The starting design is a 69-residue minibinder that rests its second and third helices against an HNH endonuclease from Streptomyces.

Target sequence: MTDPESISSVAYPRAAGTPTPLVPWQSLAADPSTAARYEAKVYRGGPTDCHWWLGAISDSGHGKIRAGSRPAGTSRVVSAHVLGWAIHHGTDALRGGAVVIRHICDETSCQNPEHWMAGDRLQNILDFQARRNLSGHALADVRGPAGRAVAVRDAILAAAPGREADAIAAALAAGHPSGDHQDALW

Starting binder: RRREYSPEFEEAAREAWRLANEYAALVGEPLMSYDEFVDEYVEQFGADPQIDALDELADDWRKEIEDAR

Predicted starting complex, target first:
Amino acid sequence: MTDPESISSVAYPRAAGTPTPLVPWQSLAADPSTAARYEAKVYRGGPTDCHWWLGAISDSGHGKIRAGSRPAGTSRVVSAHVLGWAIHHGTDALRGGAVVIRHICDETSCQNPEHWMAGDRLQNILDFQARRNLSGHALADVRGPAGRAVAVRDAILAAAPGREADAIAAALAAGHPSGDHQDALW
Amino acid sequence: RRREYSPEFEEAAREAWRLANEYAALVGEPLMSYDEFVDEYVEQFGADPQIDALDELADDWRKEIEDAR
Repeated sequence: MTDPESISSVAYPRAAGTPTPLVPWQSLAADPSTAARYEAKVYRGGPTDCHWWLGAISDSGHGKIRAGSRPAGTSRVVSAHVLGWAIHHGTDALRGGAVVIRHICDETSCQNPEHWMAGDRLQNILDFQARRNLSGHALADVRGPAGRAVAVRDAILAAAPGREADAIAAALAAGHPSGDHQDALW
Repeated sequence: RRREYSPEFEEAAREAWRLANEYAALVGEPLMSYDEFVDEYVEQFGADPQIDALDELADDWRKEIEDAR
């Protein structure tokens, strides 16, 4: 029987259809050291309501974090927003492994719990298509989601204290396809 | 042995591994071989960027070592 509190992770993304390791979300969410490590990597501030990830960022632009401990048998590298979901909303939605935690803000590294929604894959596709045509949103960034997330993280880490909001705004603006170019596309 | 890593990556990975084993010795846990460390931690972060992940692991272990004294 599958542990209902586990979610598959891509630990060894290869070849032989190797079974994915189970993630003990309930144990991770209850671990004070894990919660402290998570919270230390979240920046709350800037020109929007998003919370920004200061740790490692995957190829897809999602935050990644080491959670748990080896003595407890719970040590895992997991998606930061899914760990954040487990901490803030509990683990019920993570049972069975079929649920996707998505960002309604389209900022793949965002750690604001109010910007997360649990849903199935079809609903995520429909919501994405409805928002693709909005100009200036994160999905139009020429650097892709990973490049955008890394640029914002690095801007926060380099900013002088009190200047982080300006640094974030500049990092976001740098990804626009062509802000002031209105030539003969007519 | 999934990948051939750059010299810069190997340097960062071995520093993170050294720190993980420093913590393990401090708290009485079994030490890890380098290959075990890579399999268990490094390759879980994905393909790119991995040096950022190695720097994050090293910083996490430094903090845990400091806290454990």

The target offers a strongly positive surface. Along the binder's helix 3, Asp52 pairs with target Arg153, Glu56 and Asp60 with Lys41, and Glu64 with Arg37 and Arg66. The binder's Tyr41, Leu57 and Trp61 also lean on Arg66, which lies in a target strand. From helix 2, Gln44 rests on target Val77 and Phe45 covers Ala56, Lys64 and Val77, while the binder's loop residues Glu29 and Met32 reach target Pro71 and Arg70.

Every structure and every verdict on binding here comes from computation, with nothing measured in a lab. Each mutant is built on the best design so far and compared with it.

## Mutant 1: M32Y/Y41W

With M32Y/Y41W, the modelled interaction gets weaker. The binder's Met32 lay against target Arg70, and Tyr41, in helix 2, touched Arg66 and Val77 and hydrogen bonded to Ser75. The mutant has no reliable placement on the target. Both swaps add bulk, but their effects cannot be separated, and neither is kept.

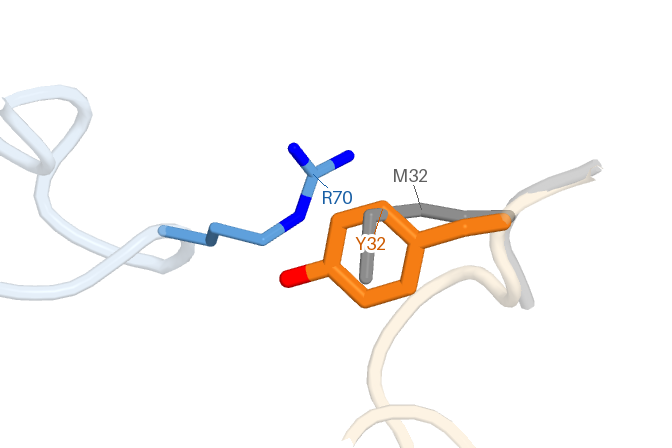
M32Y laid onto the earlier design's pose near Arg70, with the old side chain gray, the new one orange and target residues blue, as in all the close-ups. The close-ups each come from a single predicted structure, whose polar contacts are dashed; the text goes by what most predictions agree on, which may be fewer bonds.

## Mutant 2: Y41W/D52N

Y41W/D52N also weakens the modelled interaction, and again the pose is uncertain. Asparagine lacks the charge that binder Asp52 used to pair with target Arg153, and tryptophan lacks the hydroxyl of Tyr41. Suspicion falls on Y41W, which both mutants share, though it is never tested alone. The starting design stays.

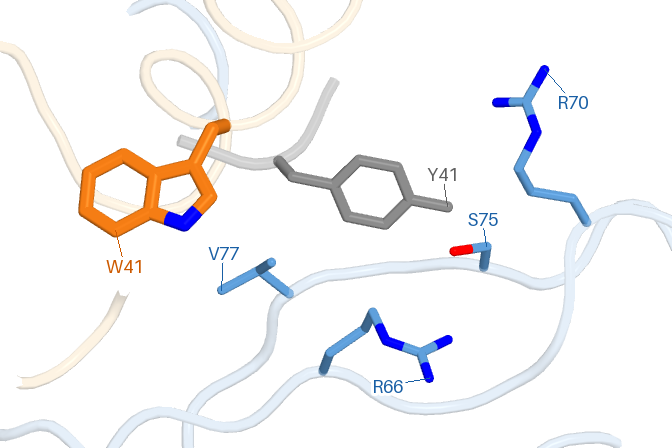
Y41W laid onto the earlier design's pose, with target Arg66, Arg70, Ser75 and Val77.

## Mutant 3: Q50T/W61F

Q50T/W61F makes the modelled interaction stronger. In a binder loop, Gln50 had no lasting contact, and threonine only grazes target Ile57. In helix 3, phenylalanine takes over tryptophan's place against Arg66, keeping a flat ring beside the arginine. The binder shifts, and its Glu40 gains a hydrogen bond to target Ser75. Either swap could be responsible, and both are carried forward.

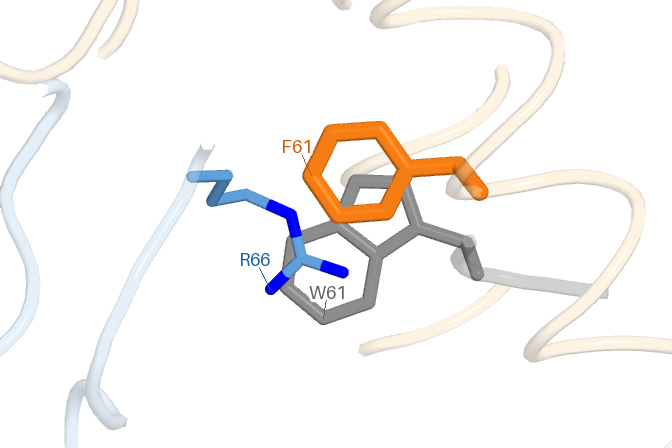
W61F beside target Arg66.

## Mutant 4: Q44D

The modelled interaction weakens with Q44D. Gln44, in the binder's helix 2, rested on target Val77 and hydrogen bonded to its backbone. With aspartate, no dependable pose emerges. A shorter, charged side chain may be a poor fit beside this nonpolar residue, and glutamine stays.

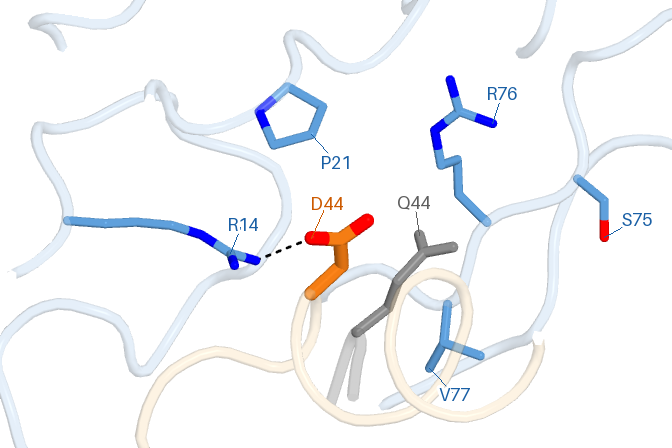
Q44D with target Arg14, Pro21, Ser75, Arg76 and Val77.

## Mutant 5: D48N

D48N gives a stronger modelled interaction. The binder's loop residue Asp48 sat close to target Asp59, negative charge against negative charge. Asparagine is nearly the same shape but neutral, and it nestles against Asp59 and hydrogen bonds to it. Trading repulsion for attraction probably explains the gain, even though binder Tyr41 loses touch with Val77. The swap is kept.

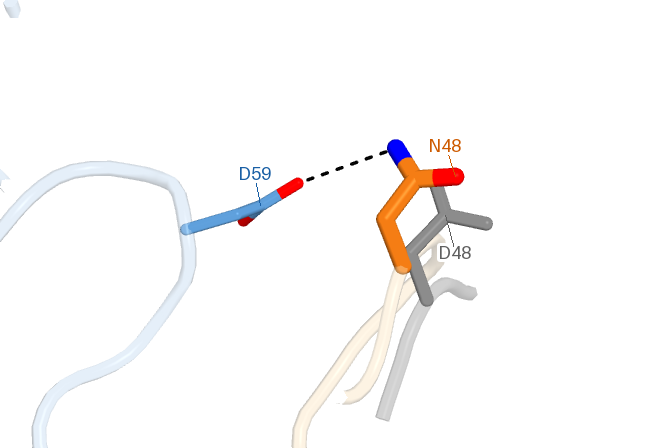
D48N next to target Asp59.

## Mutant 6: A53F

With A53F, the modelled interaction becomes much stronger. Ala53, in the binder's helix 3, only brushed target Ala56 and Ile57. Phenylalanine reaches farther and lies against Ala56 and Val77, apparently filling a nonpolar space that alanine left open.

The binder resettles: its Gln44 now meets target Arg76 and regains a hydrogen bond to the Val77 backbone, and its Phe45 reaches Ser58. Binder Glu56 stops packing against Ala56. This mutant becomes the best design so far.

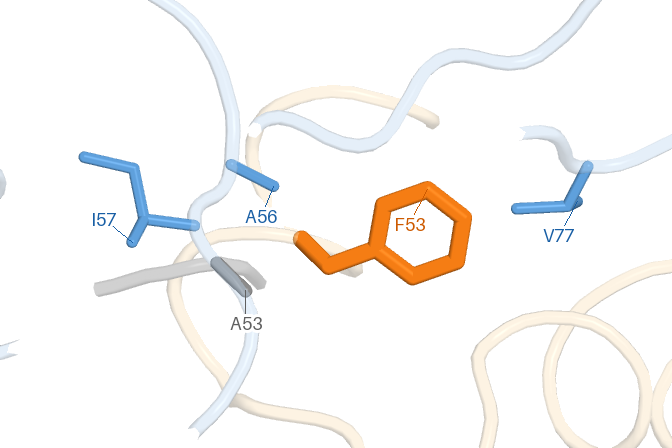
A53F among target Ala56, Ile57 and Val77.

## Mutant 7: D67E

D67E leaves the modelled interaction about the same. Position 67 lies near the end of the binder's helix 3, where neither acid makes steady contact with the target. The swap is not adopted.

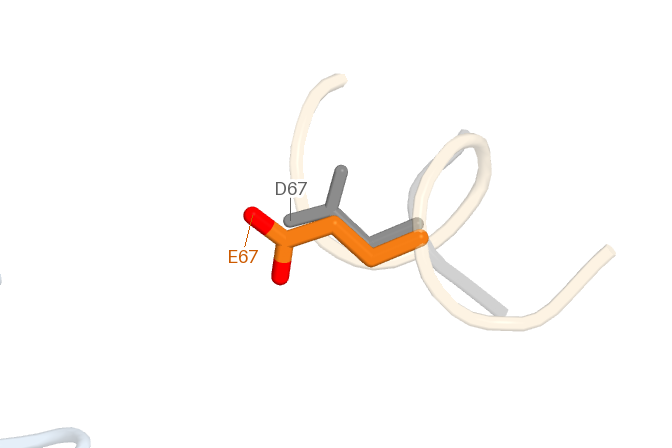
D67E, with no target residue close enough to draw.

## Mutant 8: E64D

After E64D, the modelled interaction is weaker. The binder's Glu64 forms salt bridges from helix 3 to target Arg37 and Arg66, and so does aspartate, so the contacts alone do not explain the loss. Glutamate's longer reach, or its greater comfort in a helix, may matter. It stays.

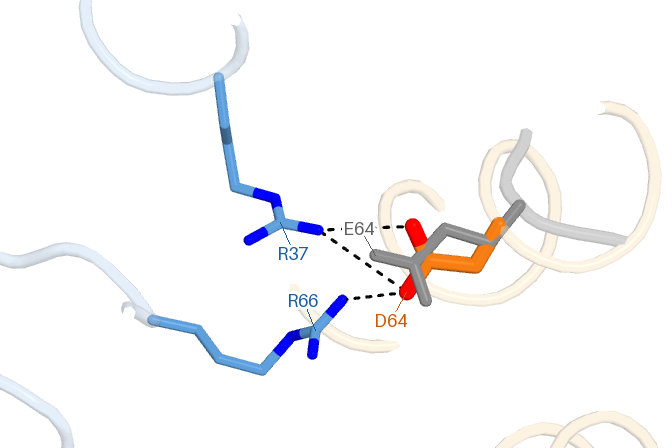
E64D with target Arg37 and Arg66.

## Mutant 9: Q44E

Q44E weakens the modelled interaction. Like glutamine, glutamate touches target Arg76 and Val77 and hydrogen bonds to the Val77 backbone. The pose moves, however: binder Glu40 gains a salt bridge to Arg70, while the backbone of binder Pro30 loses its hydrogen bond to that arginine. Since both acids fare worse at position 44, the site seems to prefer a neutral amide. Gln44 remains.

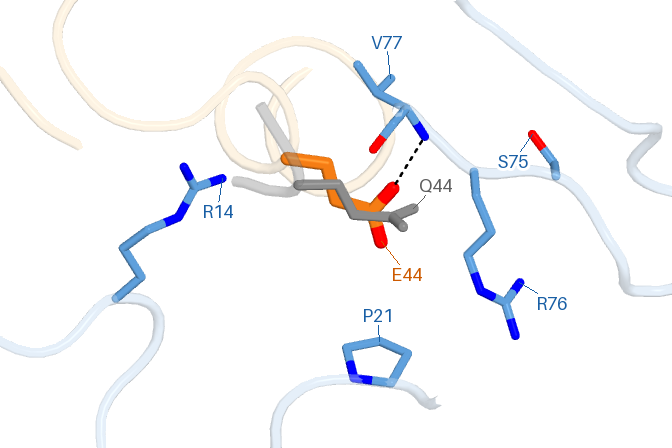
Q44E with target Arg14, Pro21, Ser75, Arg76 and Val77.

## Mutant 10: E4Y/E40F

The pair E4Y/E40F produces a weaker modelled interaction. The binder's position 4 stays clear of the target with either residue. In helix 2, Glu40 hydrogen bonded to target Ser75, whereas phenylalanine can only rest against it. That lost bond is a plausible cause, though E4Y could contribute. Both swaps are dropped.

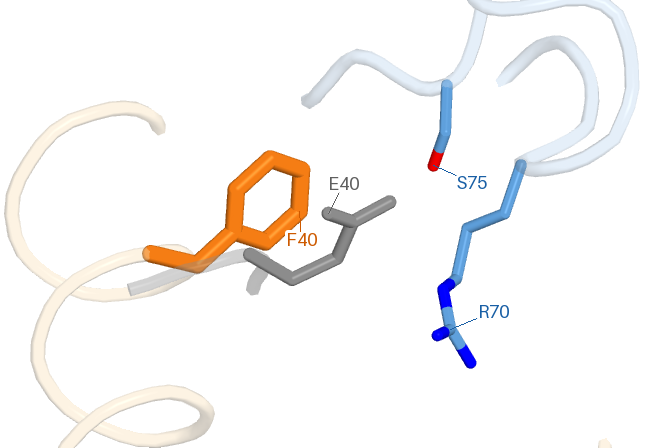
E40F near target Arg70 and Ser75.

## Mutant 11: Y23T

The modelled interaction gets weaker with Y23T. Neither residue at this spot in the binder's helix 1 holds a contact with the target, yet the pose shifts. Binder Asp60 gains a salt bridge to Arg66, and binder Glu56 slips off Gly55. The effect looks indirect, perhaps because tyrosine helps support the binder's fold. Tyr23 stays.

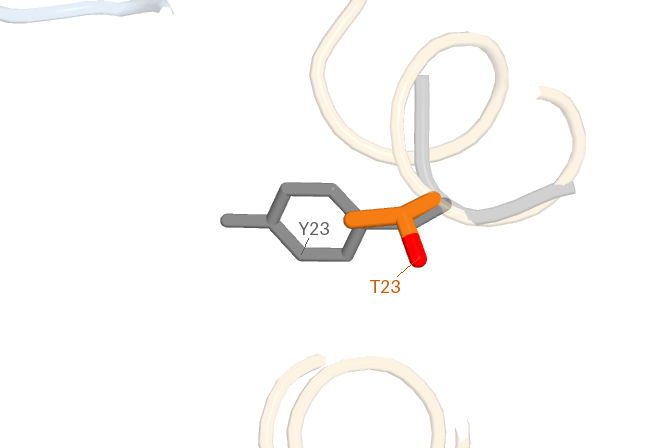
Y23T with the old binder laid onto the new pose and no target residue near enough to draw.

## Mutant 12: Q44E/D67E

Combining Q44E/D67E weakens the modelled interaction. Binder Glu44 keeps glutamine's contacts with target Arg76 and Val77, and Glu67 stays out of reach. As with Q44E alone, target Arg70 gains a salt bridge to Glu40 and loses its bond to the Pro30 backbone. D67E made little difference by itself, so Q44E is the likely cause. Neither is kept.

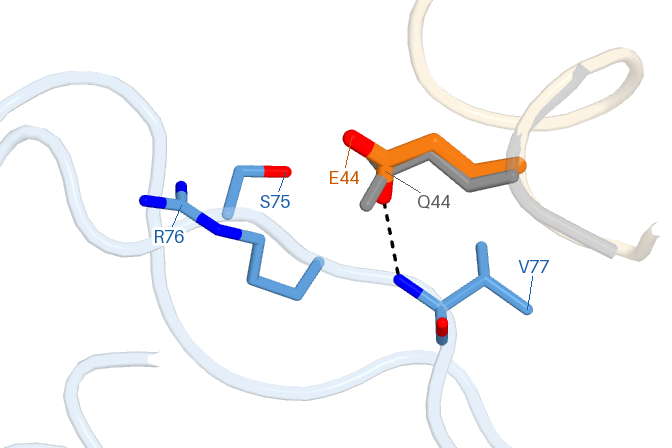
Q44E beside target Ser75, Arg76 and Val77.

## Mutant 13: Y23T/F53D

Under Y23T/F53D, the modelled interaction is far weaker. The binder's position 23 still makes no steady contact. At 53, the ring that covered target Ala56 and Val77 gives way to an aspartate that pairs with Lys64. The binder moves, and its Glu40, Gln44 and Phe45 let go of Ser75, Arg76 and Ser58, respectively.

Y23T alone cost less, suggesting that the new salt bridge is a poor substitute for nonpolar packing. Both swaps are discarded.

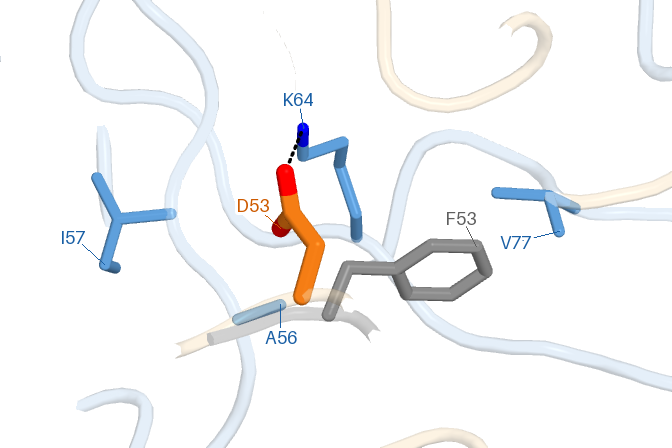
F53D with target Ala56, Ile57, Lys64 and Val77.

## Mutant 14: F61A

F61A sharply weakens the modelled interaction. The binder's Phe61 lay against target Arg66, while alanine holds no contact, and the binder adopts a different pose. The ring appears to help anchor helix 3, and it stays.

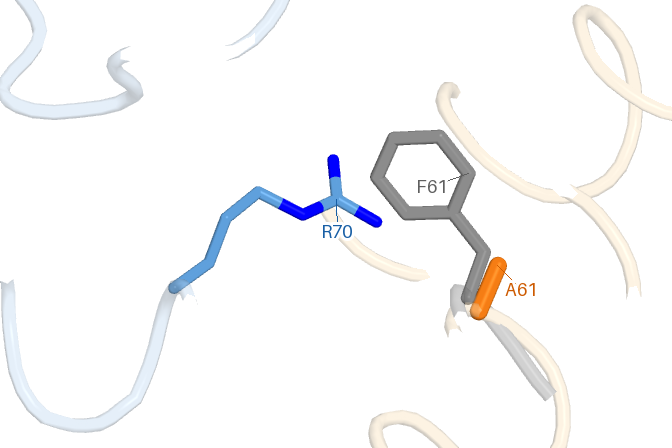
F61A with the old binder laid onto the new pose, showing target Arg70.

## Mutant 15: Q44E/E64D

Q44E/E64D gives a weaker modelled interaction, as each swap did separately. Binder Glu44 keeps its hold on target Val77 but no longer touches Arg76, and Asp64 still pairs with Arg37 and Arg66. In the shifted pose, binder Glu40 pairs with Arg70 and Asp60 meets Arg37. These additions evidently do not compensate, and the mutant is set aside.

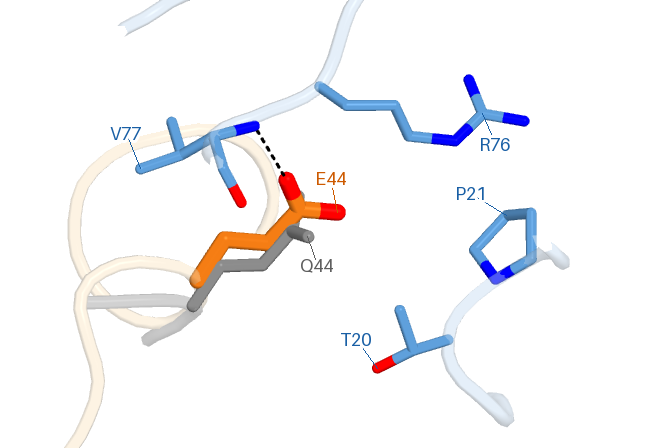
Q44E with the old binder laid onto the new pose, showing target Thr20, Pro21, Arg76 and Val77.

## Mutant 16: G46L

With G46L, the modelled interaction gets much weaker. Gly46, in the loop after the binder's helix 2, had no steady contact. Leucine reaches target Lys64, but the pose shifts and binder Gln44 abandons Arg76 and Val77 for Pro21. Binder Phe45 picks up Arg76, and Glu40 pairs with Arg70. Glycine may allow a turn that leucine cannot easily make, or simply leave needed room. It stays.

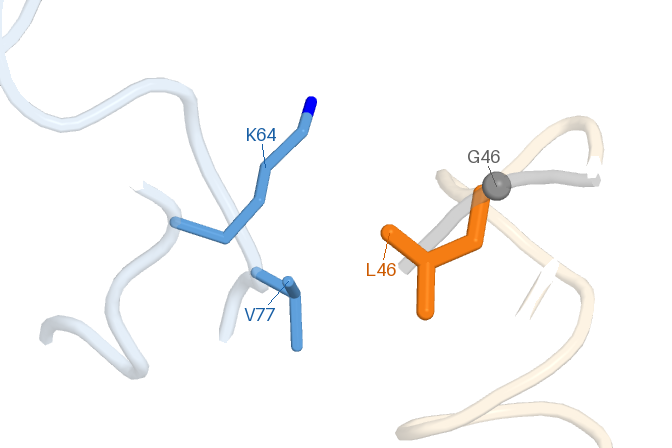
G46L near target Lys64 and Val77.

## Mutant 17: F61L

F61L makes the modelled interaction weaker. Leucine is nonpolar, yet it does not keep Phe61's contact with target Arg66. As the pose shifts, binder Asp52 gains a hydrogen bond to the backbone of target Ile57. Binder Glu56 now packs on Ala56, but loses its bond to that residue's backbone and its packing with Lys41.

Tryptophan and phenylalanine both held Arg66, while alanine and leucine do not, which points to the value of an aromatic face against arginine's flat, charged end. Phe61 is retained.

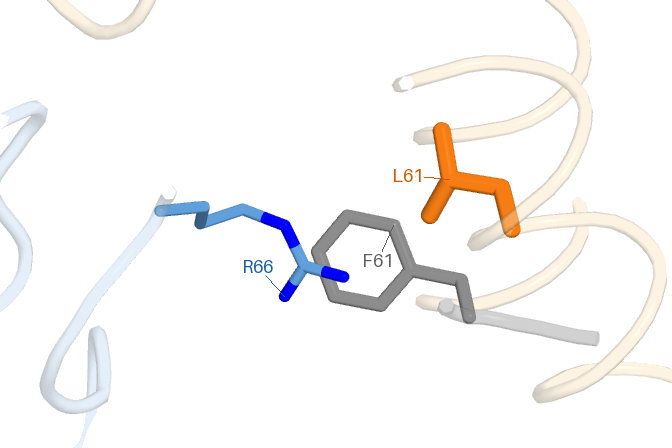
F61L beside target Arg66.

## What this target wants

The best design overall is mutant 6, which carries D48N/Q50T/A53F/W61F. Its modelled interaction is far stronger than the starting design's, and its interface is predicted with confidence.

Final binder: RRREYSPEFEEAAREAWRLANEYAALVGEPLMSYDEFVDEYVEQFGANPTIDFLDELADDFRKEIEDAR

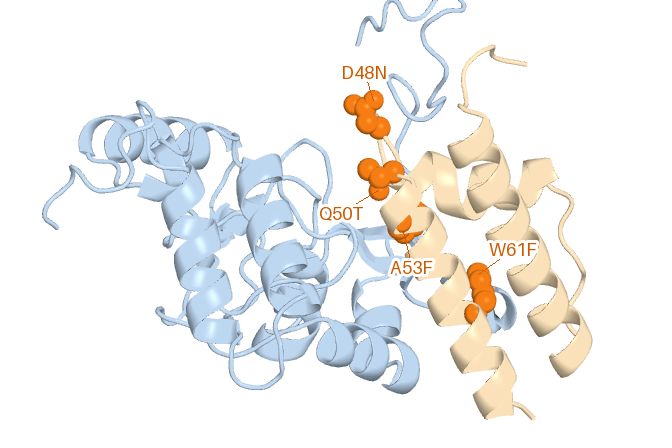
The final complex, with the target pale blue, the binder pale orange and the side chains that differ from the start as orange spheres.

The predictions favor aromatic rings at binder position 53, over target Ala56 and Val77, and at 61, against Arg66. Binder Tyr41 and Leu57 also back onto Arg66, and Phe45 covers Ser58 and Lys64. Around this core, helix 3 presents acids: Asp52 to target Arg153, Glu56 and Asp60 to Lys41, and glutamate in preference to aspartate at 64, facing Arg37 and Arg66. Of those acids, only position 64 was tested alone.

Despite the target's positive charge, the models prefer neutral amides at binder position 48, beside target Asp59, and at 44, beside Val77. They also favor keeping Tyr23, Gly46 and probably Glu40, the hydrogen bond partner of target Ser75.

The swaps they disfavor are acids at 44, 48 or 53, a non-aromatic side chain at 61, leucine at 46 and possibly tryptophan at 41. An extra salt bridge is no guarantee of stronger predicted binding: several weaker mutants gained one, often while losing packing or a backbone hydrogen bond.